Student: The target is serine acetyltransferase from Sphingomonadales: MLTWLNFYVHGVEISSACEIGPHFFMPHVSGTVIGANRIGAYAVIYHQVTLGAKEVEPAHEHRPVVGDRAFIASGAKVIGPISLGDDVVVGANAVVTRSCGDAVTLIGIPAVETPRALVDARA
The starting minibinder is: MSDFEFADRIVEAMEDFADGETLEDTVRELKELLVEYEGGYSVEDVTVSMKPMKHAGKNYLVLTLKLPGEDPNVFFLDADKVRN

Computed backbone of the complex, before any changes:
């Protein structure tokens, strides 16, 4: 059901139906909305991130799916009935509206697929 | 320390807790890890909270590590893997 952390402490919202893999980590939770269908294991999602459908009041299956070990940097928006593969990096403030495969980096508005480089996400 | 490295070490500390490490030692290690990750603070500044939670049909241990004046770091850990 809804988490009390969502409600009391940090200004983060997580859809009650969103499946969350183990070891999910949110650095600096403020302002993040997790309206995804599913998030894989070992995901890292920063503050001011929006995962959601395009529609108002969407069906659960119209929400994004995010694979294992995703890294979603602050301010990113992942919108629509799209799938991001495993080991995907979404850059800060990127707007992602298209699906992608594994091990890619998505940057920009709208996001474009870039071959993965080693990125120190802490920057 | 990278975000992934930090998360891995947090998970390892909690697995050690599940395997018999004391709560006191576990909390101390978690605080030390956060101080190493964020920098500029001492372990006395850190607040650690562990709360069981059921979400979407799964059981989690929600771990919150907080420093003064900053948004917390929050982990959703598999409750079945953390406690016997």
């Amino acid at each position: 059901m809804l988490t009390w952390l969502n409600f009391y402490v940090h200004g983060v919202e997580i859809s009650s139906a969103c499946e969350i893999g183990p070891h999910f980590f949110m650095p600096h939770v403020s302002g993040t909305v997790i309206g995804a269908n599913r998030i894989g294991a070992y995901a890292v999602i920063y503050h001011q991130v929006t995962l959601g459908a395009k529609e108002v009041e969407p069906a659960h299956e119209h929400r994004p799916v995010v694979g294992d070990r995703a890294f979603i940097a602050s301010g990113a928006k992942v919108i629509g009935p799209i799938s991001l593969g495993d080991d995907v990096v979404v850059g800060a403030n990127a707007v992602v509206t298209r699906s992608c495969g594994d091990a890619v980096t998505l940057i920009g508005i709208p996001a474009v697929e870039t071959p993965r480089a080693l990125v120190d996400a802490r920057a | 320390m990278s975000d992934f490295e930090f998360a891995d070490r947090i998970v390892e500390a909690m697995e050690d807790f599940a395997d018999g490490e004391t709560l006191e030692d576990t909390v101390r290690e978690l605080k030390e890890l956060l101080v190493e990750y964020e920098g500029g603070y001492s372990v006395e500044d850190v607040t650690v909270s562990m709360k069981p939670m059921k979400h979407a049909g799964k059981n989690y241990l929600v771990l919150t590590l907080k420093l003064p004046g900053e948004d917390p770091n929050v982990f959703f850990l598999d409750a079945d893997k953390v406690r016997n």

Tutor: Every structure and every effect on binding here comes from computation, not from an experiment.

Student: Do V11I and F76I give this binder better affinity than the starting design has?

Tutor: Yes, better predicted affinity, so this candidate becomes the incumbent. In helix 1, the larger I11 keeps target H23 and also reaches Y42. In strand 3, I76 still packs against target I20, F24 and M26, but gives up I14 and a backbone hydrogen bond with H23. The added reach at 11 may outweigh those losses, though neither mutation is tested alone.

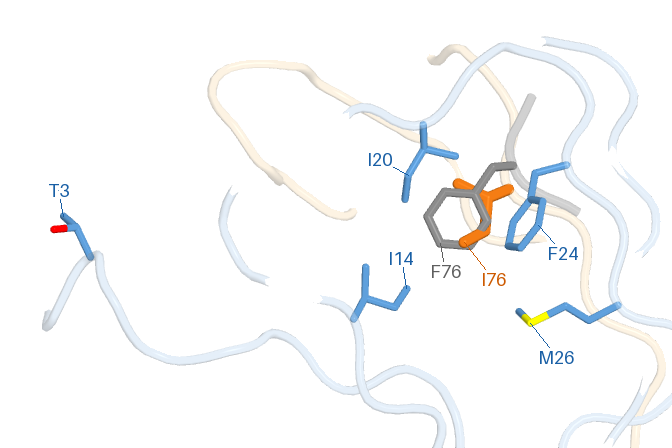
F76I near target I14, I20, F24 and M26, with the old side chain gray, the new one orange and target residues blue. In every panel, a dashed line is a polar contact in that particular model; a bond that most other predictions lack is treated as absent in the text.

Student: If we make E44D and D71N, do we lose affinity?

Tutor: No, we are predicted to gain it, and both carry forward. Loop position 44 has no lasting target contact either way. In another loop, N71 stays against target H28 and trades the aspartate's hydrogen bond to S30 for packing on V29. A neutral amide may be easier to bury there than a charge.

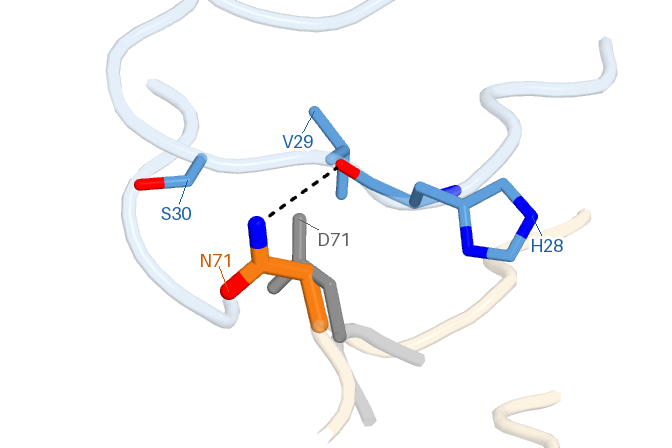
D71N beside target H28, V29 and S30.

Student: Were the binder to carry D8A, E15K, V62I and L77M, how would it fare?

Tutor: It is predicted to fare far worse than the incumbent. Position 8 stays off the target, 15 and 62 lose faint contacts with target H23 and V9, and 77 still only grazes H23. Elsewhere, binder H55 and I76 stop packing on target I20, and I76 also leaves M26. That loosened hydrophobic patch may be the cost, but no single mutation can be blamed.

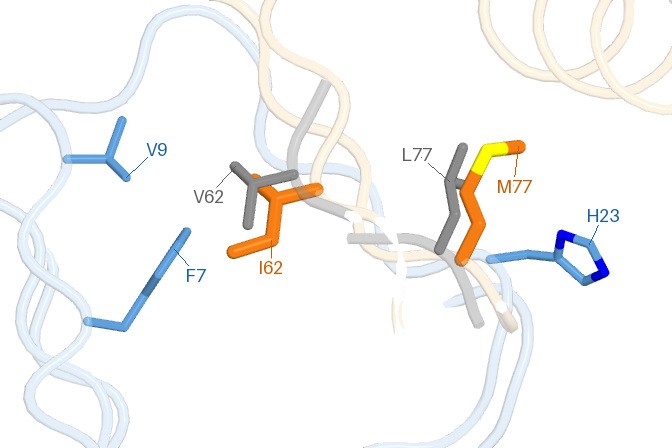
V62I and L77M with target F7, V9 and H23.

Student: Is binding lower or higher after F75S and L77P?

Tutor: Much lower in the prediction, with no reliable bound arrangement. Binder F75 had packed on target F25, and serine offers little hydrophobic surface in its place. Proline at 77 lacks a backbone NH and may distort strand 3, which pairs with the target's strand.

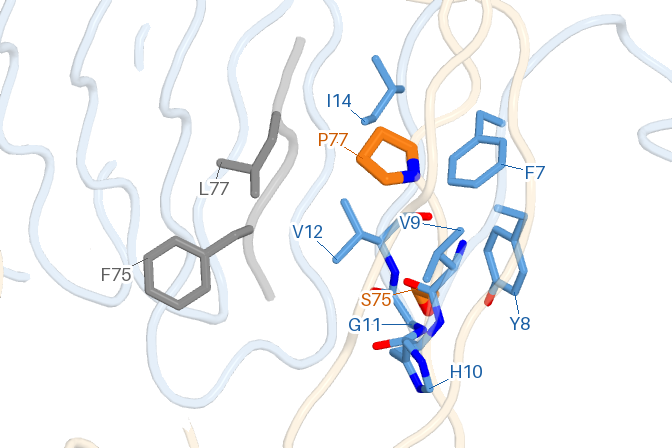
F75S and L77P laid onto the earlier design's pose, with target F7 through V12 and I14.

Student: Pick the right word for binding with E15L and Y37L: stronger or weaker?

Tutor: Weaker, by a large predicted margin. In helix 2, Y37 had brushed target F25, P27, H28 and Y46; leucine holds none of them, and L15 slips off target H23. Binder E38 also loses its hydrogen bond to target H28. The tyrosine may matter more than its light contacts suggest.

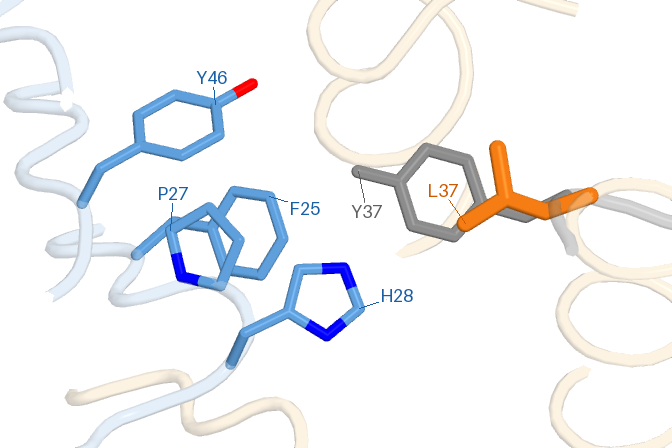
Y37L near target F25, P27, H28 and Y46.

Student: Is the variant with E15K and Y37I worth synthesizing for tighter binding?

Tutor: No, it is expected to bind far worse. K15 skims target H23 and Y42, while I37, like leucine, loses the tyrosine's contacts. Aliphatic side chains seem unable to replace that long ring, although both candidates also change E15.

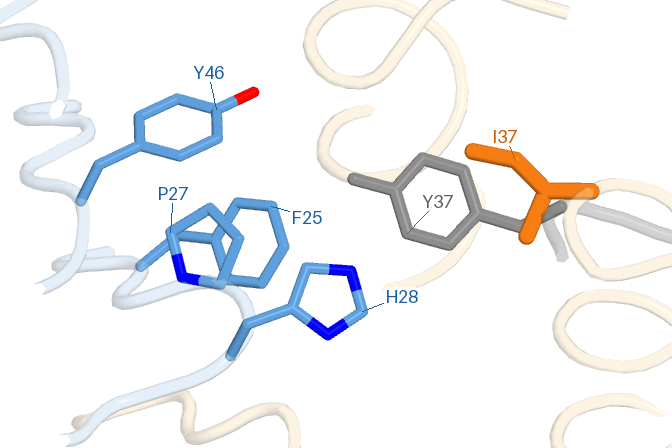
Y37I near target F25, P27, H28 and Y46.

Student: Do Y60F and N71Q give better affinity than the incumbent has?

Tutor: No, much poorer predicted affinity. In strand 2, removing Y60's hydroxyl removes its hydrogen bond to the backbone of target I20, and the ring now hardly meets that residue. The longer Q71 keeps target H28 but loses V29, and binder N73 loses its hydrogen bond to the H28 backbone. Anchors at both ends of the paired strand appear to suffer.

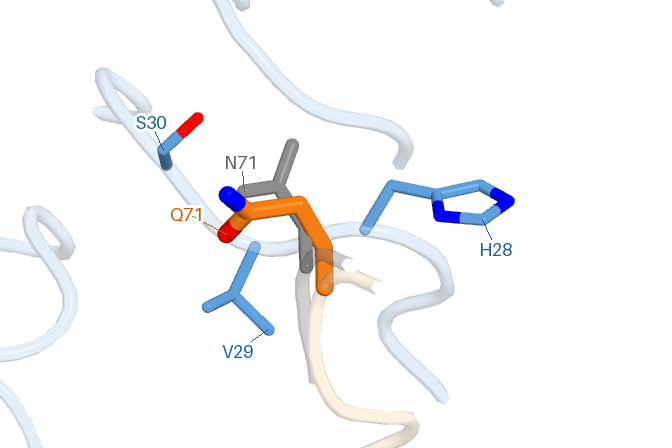
N71Q beside target H28, V29 and S30.

Student: If we make N73S and F75H, do we lose affinity?

Tutor: Yes, predicted affinity falls sharply, and the binder finds no dependable placement. In strand 3, serine may be too short for N73's hydrogen bond to the target H28 backbone. Histidine keeps a ring at 75, but a polar one, probably a poor partner for target F25.

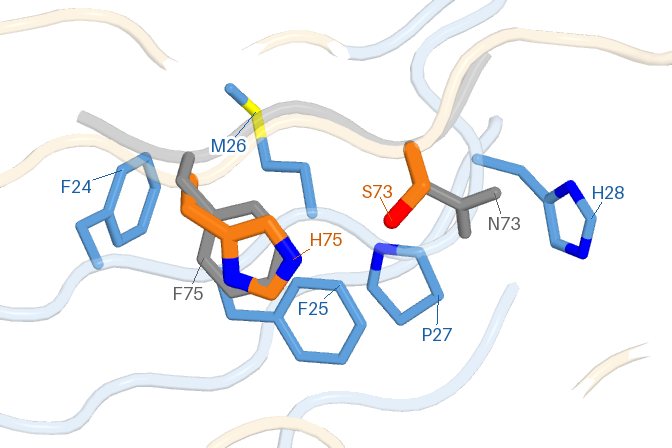
N73S and F75H with target F24 through H28.

Student: How would the binder fare with D8V and E38Q?

Tutor: Far worse, as modelled. Position 8 remains away from the target. In helix 2, Q38 rests against target H28 without the hydrogen bond that glutamate made, suggesting that the carboxylate is the better acceptor. Valine could also unsettle helix 1, so the cause is uncertain.

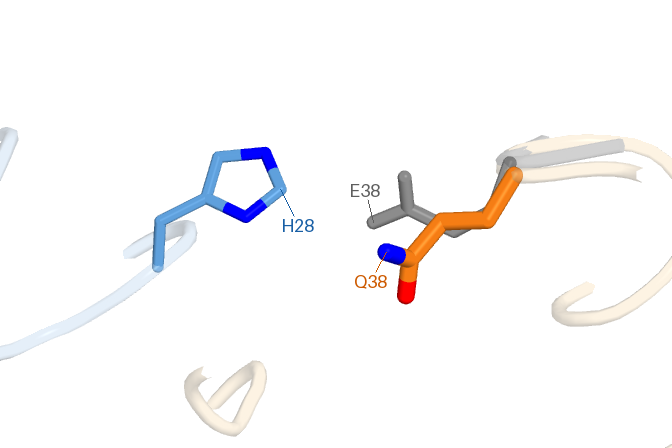
E38Q beside target H28.

Student: Is binding lower or higher after N71H and I76V?

Tutor: Lower, by prediction. H71 keeps target H28 and swaps V29 for S30. V76 adds a backbone hydrogen bond with target H23 but packs only on F24, losing I20 and M26. Valine looks too small for this hydrophobic patch.

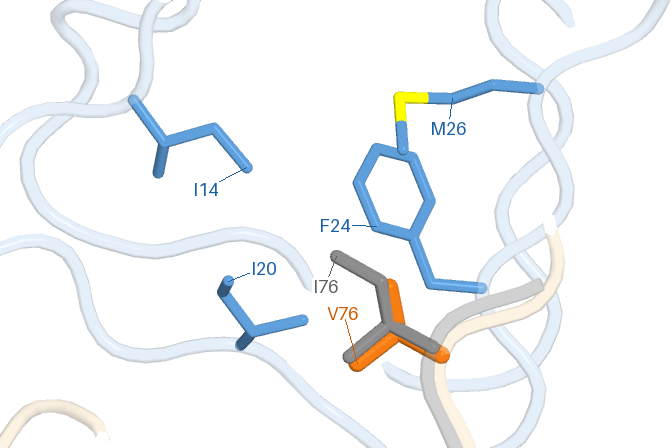
I76V near target I14, I20, F24 and M26.

Student: With V74G and F75M, is binding stronger or weaker?

Tutor: Far weaker in the prediction, and the binder shifts on the target. V74 had paired its backbone with target M26 and packed on M26 and V29. Glycine loses that hold, and M75 only grazes target F24 and F25. Glycine's flexibility probably loosens the strand, and new helix 1 contacts do not make up for the losses.

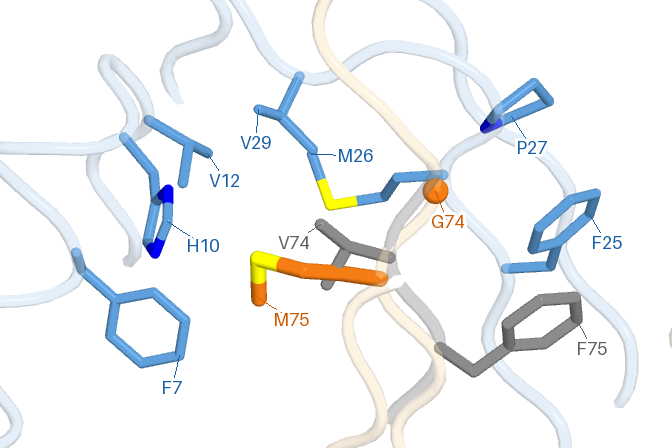
V74G and F75M near target F25, M26, P27 and V29.

Student: Is the variant with V48T, Y60H, F75L and I76F worth synthesizing?

Tutor: Yes, it is predicted to bind better, and it becomes the incumbent. T48, in strand 1, stays off the target. H60 preserves tyrosine's hydrogen bond to the target I20 backbone, and L75 still packs on target F25, so neither job seems to require the original residue. The restored F76 leaves target M26 but regains I14 and the backbone bond with H23. Binder A7 and I10 also gain packing, and no one mutation can claim the improvement.

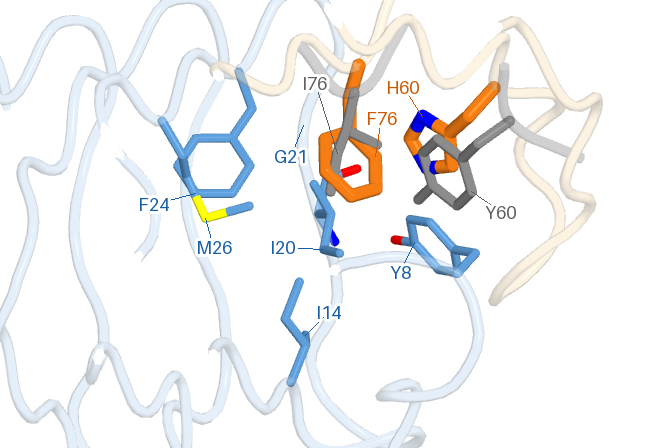
I76F and Y60H near target I14, I20, F24 and M26.

Student: Do E15D and A18E give better affinity than this incumbent has?

Tutor: No, far poorer predicted affinity. These helix 1 residues keep their packing and add hydrogen bonds, D15 to target Y42 and E18 to H23, while binder H55 loses one to the target S16 backbone. The contacts do not explain so large a drop, though partly burying carboxylates may be costly.

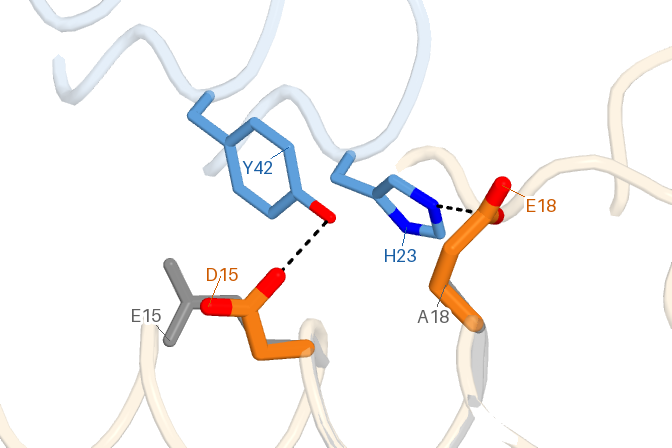
A18E and E15D beside target H23 and Y42.

Student: If we make A7G, I10V, K58P and P72S, do we lose affinity?

Tutor: Yes, a great deal by prediction, and no trustworthy complex emerges. Binder A7 had packed on target V44 and F71, I10 on F25, and P72 on V29, while K58 only skirted I20. Trimming those side chains removes hydrophobic surface, and proline at 58 could disturb strand 2. Any of them might be responsible.

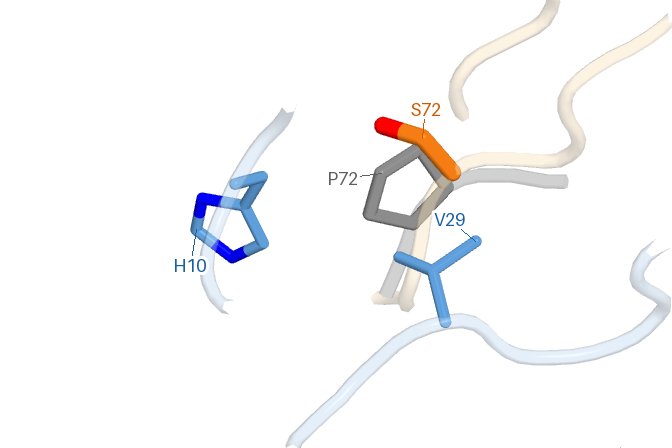
P72S near target H10 and V29.

Student: How would the binder fare with V62Y and D78S?

Tutor: It is expected to fare far worse. In strand 2, V62 had no regular target contact, whereas tyrosine packs on target F7 and hydrogen-bonds to H10. S78, like the aspartate, just brushes target P22 and H23. These contacts leave the loss unexplained; the bulky ring might strain the binder's own packing.

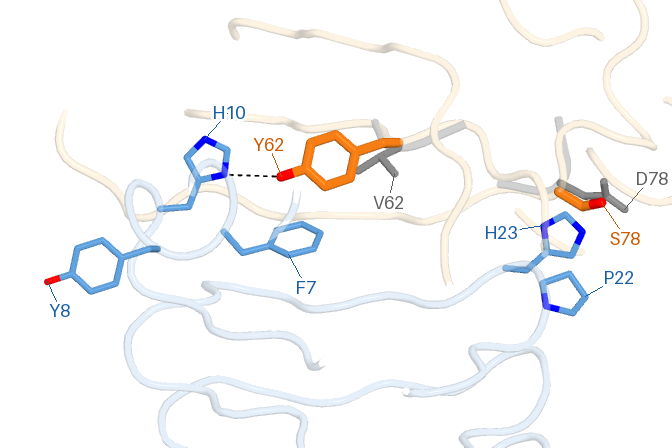
V62Y and D78S with target F7, H10, P22 and H23.

Student: Is binding lower or higher after D3L, I10W, E70T and V74W?

Tutor: It is computed to be lower. L3 adds target F71 to its Y46 contact, W10 stays on target F25, and T70 loses a faint touch on H28. W74 keeps valine's contacts and adds target F7, H10 and V12. However, binder Y37 loses a hydrogen bond to target Y46, and N71 leaves S30. The extra bulk may displace useful neighbors.

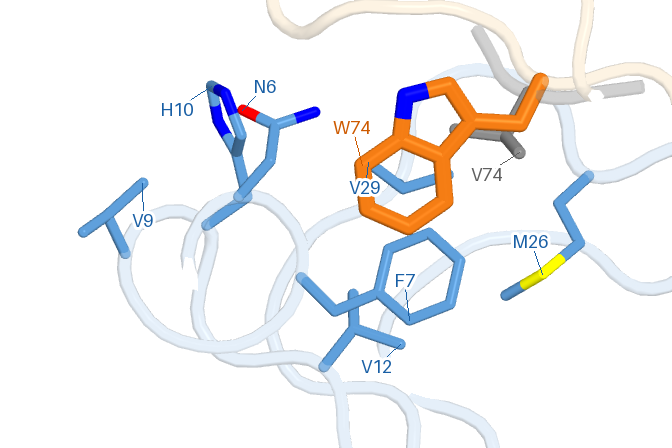
V74W among target F7, H10, V12, M26 and V29.

Student: With S2N and F4Y, is binding stronger or weaker?

Tutor: Neither; it is predicted to be about equal, so the incumbent stays. Position 2 remains off the target. In helix 1, Y4 keeps target F71 and exchanges V89 for R122, so either aromatic ring seems acceptable.

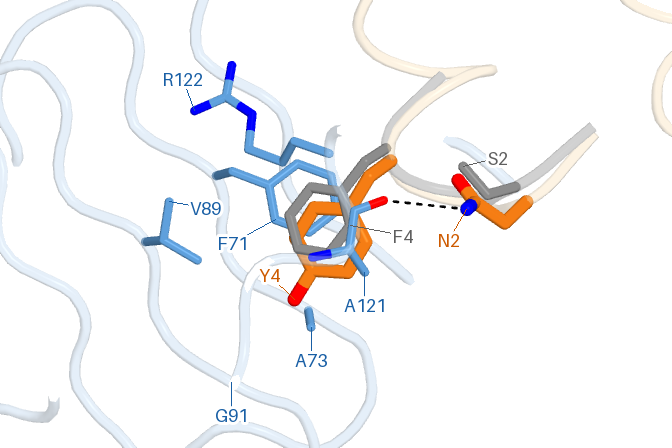
F4Y and S2N with target F71, V89 and R122.

Student: Is the variant with E15P and F76Y worth synthesizing?

Tutor: No, it is predicted to bind worse. P15 gives up packing on target Y42 for a backbone hydrogen bond to H23, and proline may bend helix 1. Y76 keeps the strand pairing but exchanges target I14 for M26. Its hydroxyl may suit that nonpolar patch poorly, though the two effects cannot be separated.

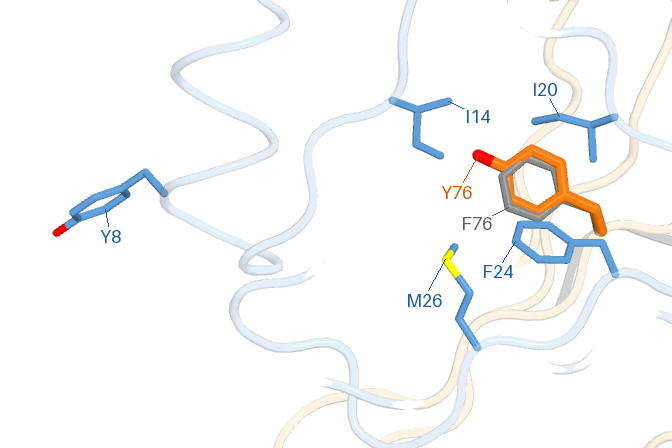
F76Y near target I14, I20, F24 and M26.

Student: Which design is best overall?

Tutor: The one carrying V11I, E44D, V48T, Y60H, D71N and F75L, with position 76 back at phenylalanine. It is predicted to bind far better than the start, with a confidently modelled interface.
Its sequence is: MSDFEFADRIIEAMEDFADGETLEDTVRELKELLVEYEGGYSVDDVTTSMKPMKHAGKNHLVLTLKLPGENPNVLFLDADKVRN

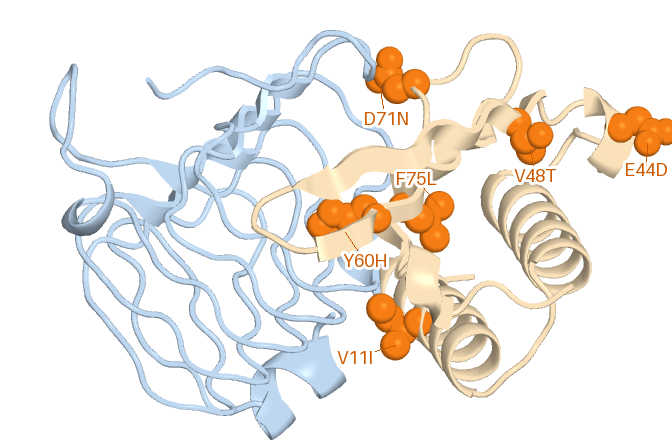
The final complex, with the target pale blue, the binder pale orange and side chains that differ from the start as orange spheres.

Student: What does this target want from a binder?

Tutor: The predictions favor a strand that pairs with target H23 to M26 and carries hydrophobic side chains: valine at 74, leucine or phenylalanine at 75 against target F25, and phenylalanine or isoleucine at 76 against I20 and F24.

At one end, they favor binder H55 and a hydrogen-bond donor at 60, histidine or tyrosine, holding the target's S16 to I20 loop. At the other, binder E38, N71, P72 and N73 gather around target H28, with Y37 bonding to Y46. Helix 1 covers the neighboring surface with an aromatic residue at 4, alanine at 7 and isoleucines at 10 and 11.

The predictions disfavor candidates with glycine or proline in the pairing strand, polar residues at 75, valine at 76, aliphatic replacements for Y37, or substitutions at E15. Those mutations always come with others, so each warning is an inference. Added bulk or extra hydrogen bonds are no guarantee of better predicted binding.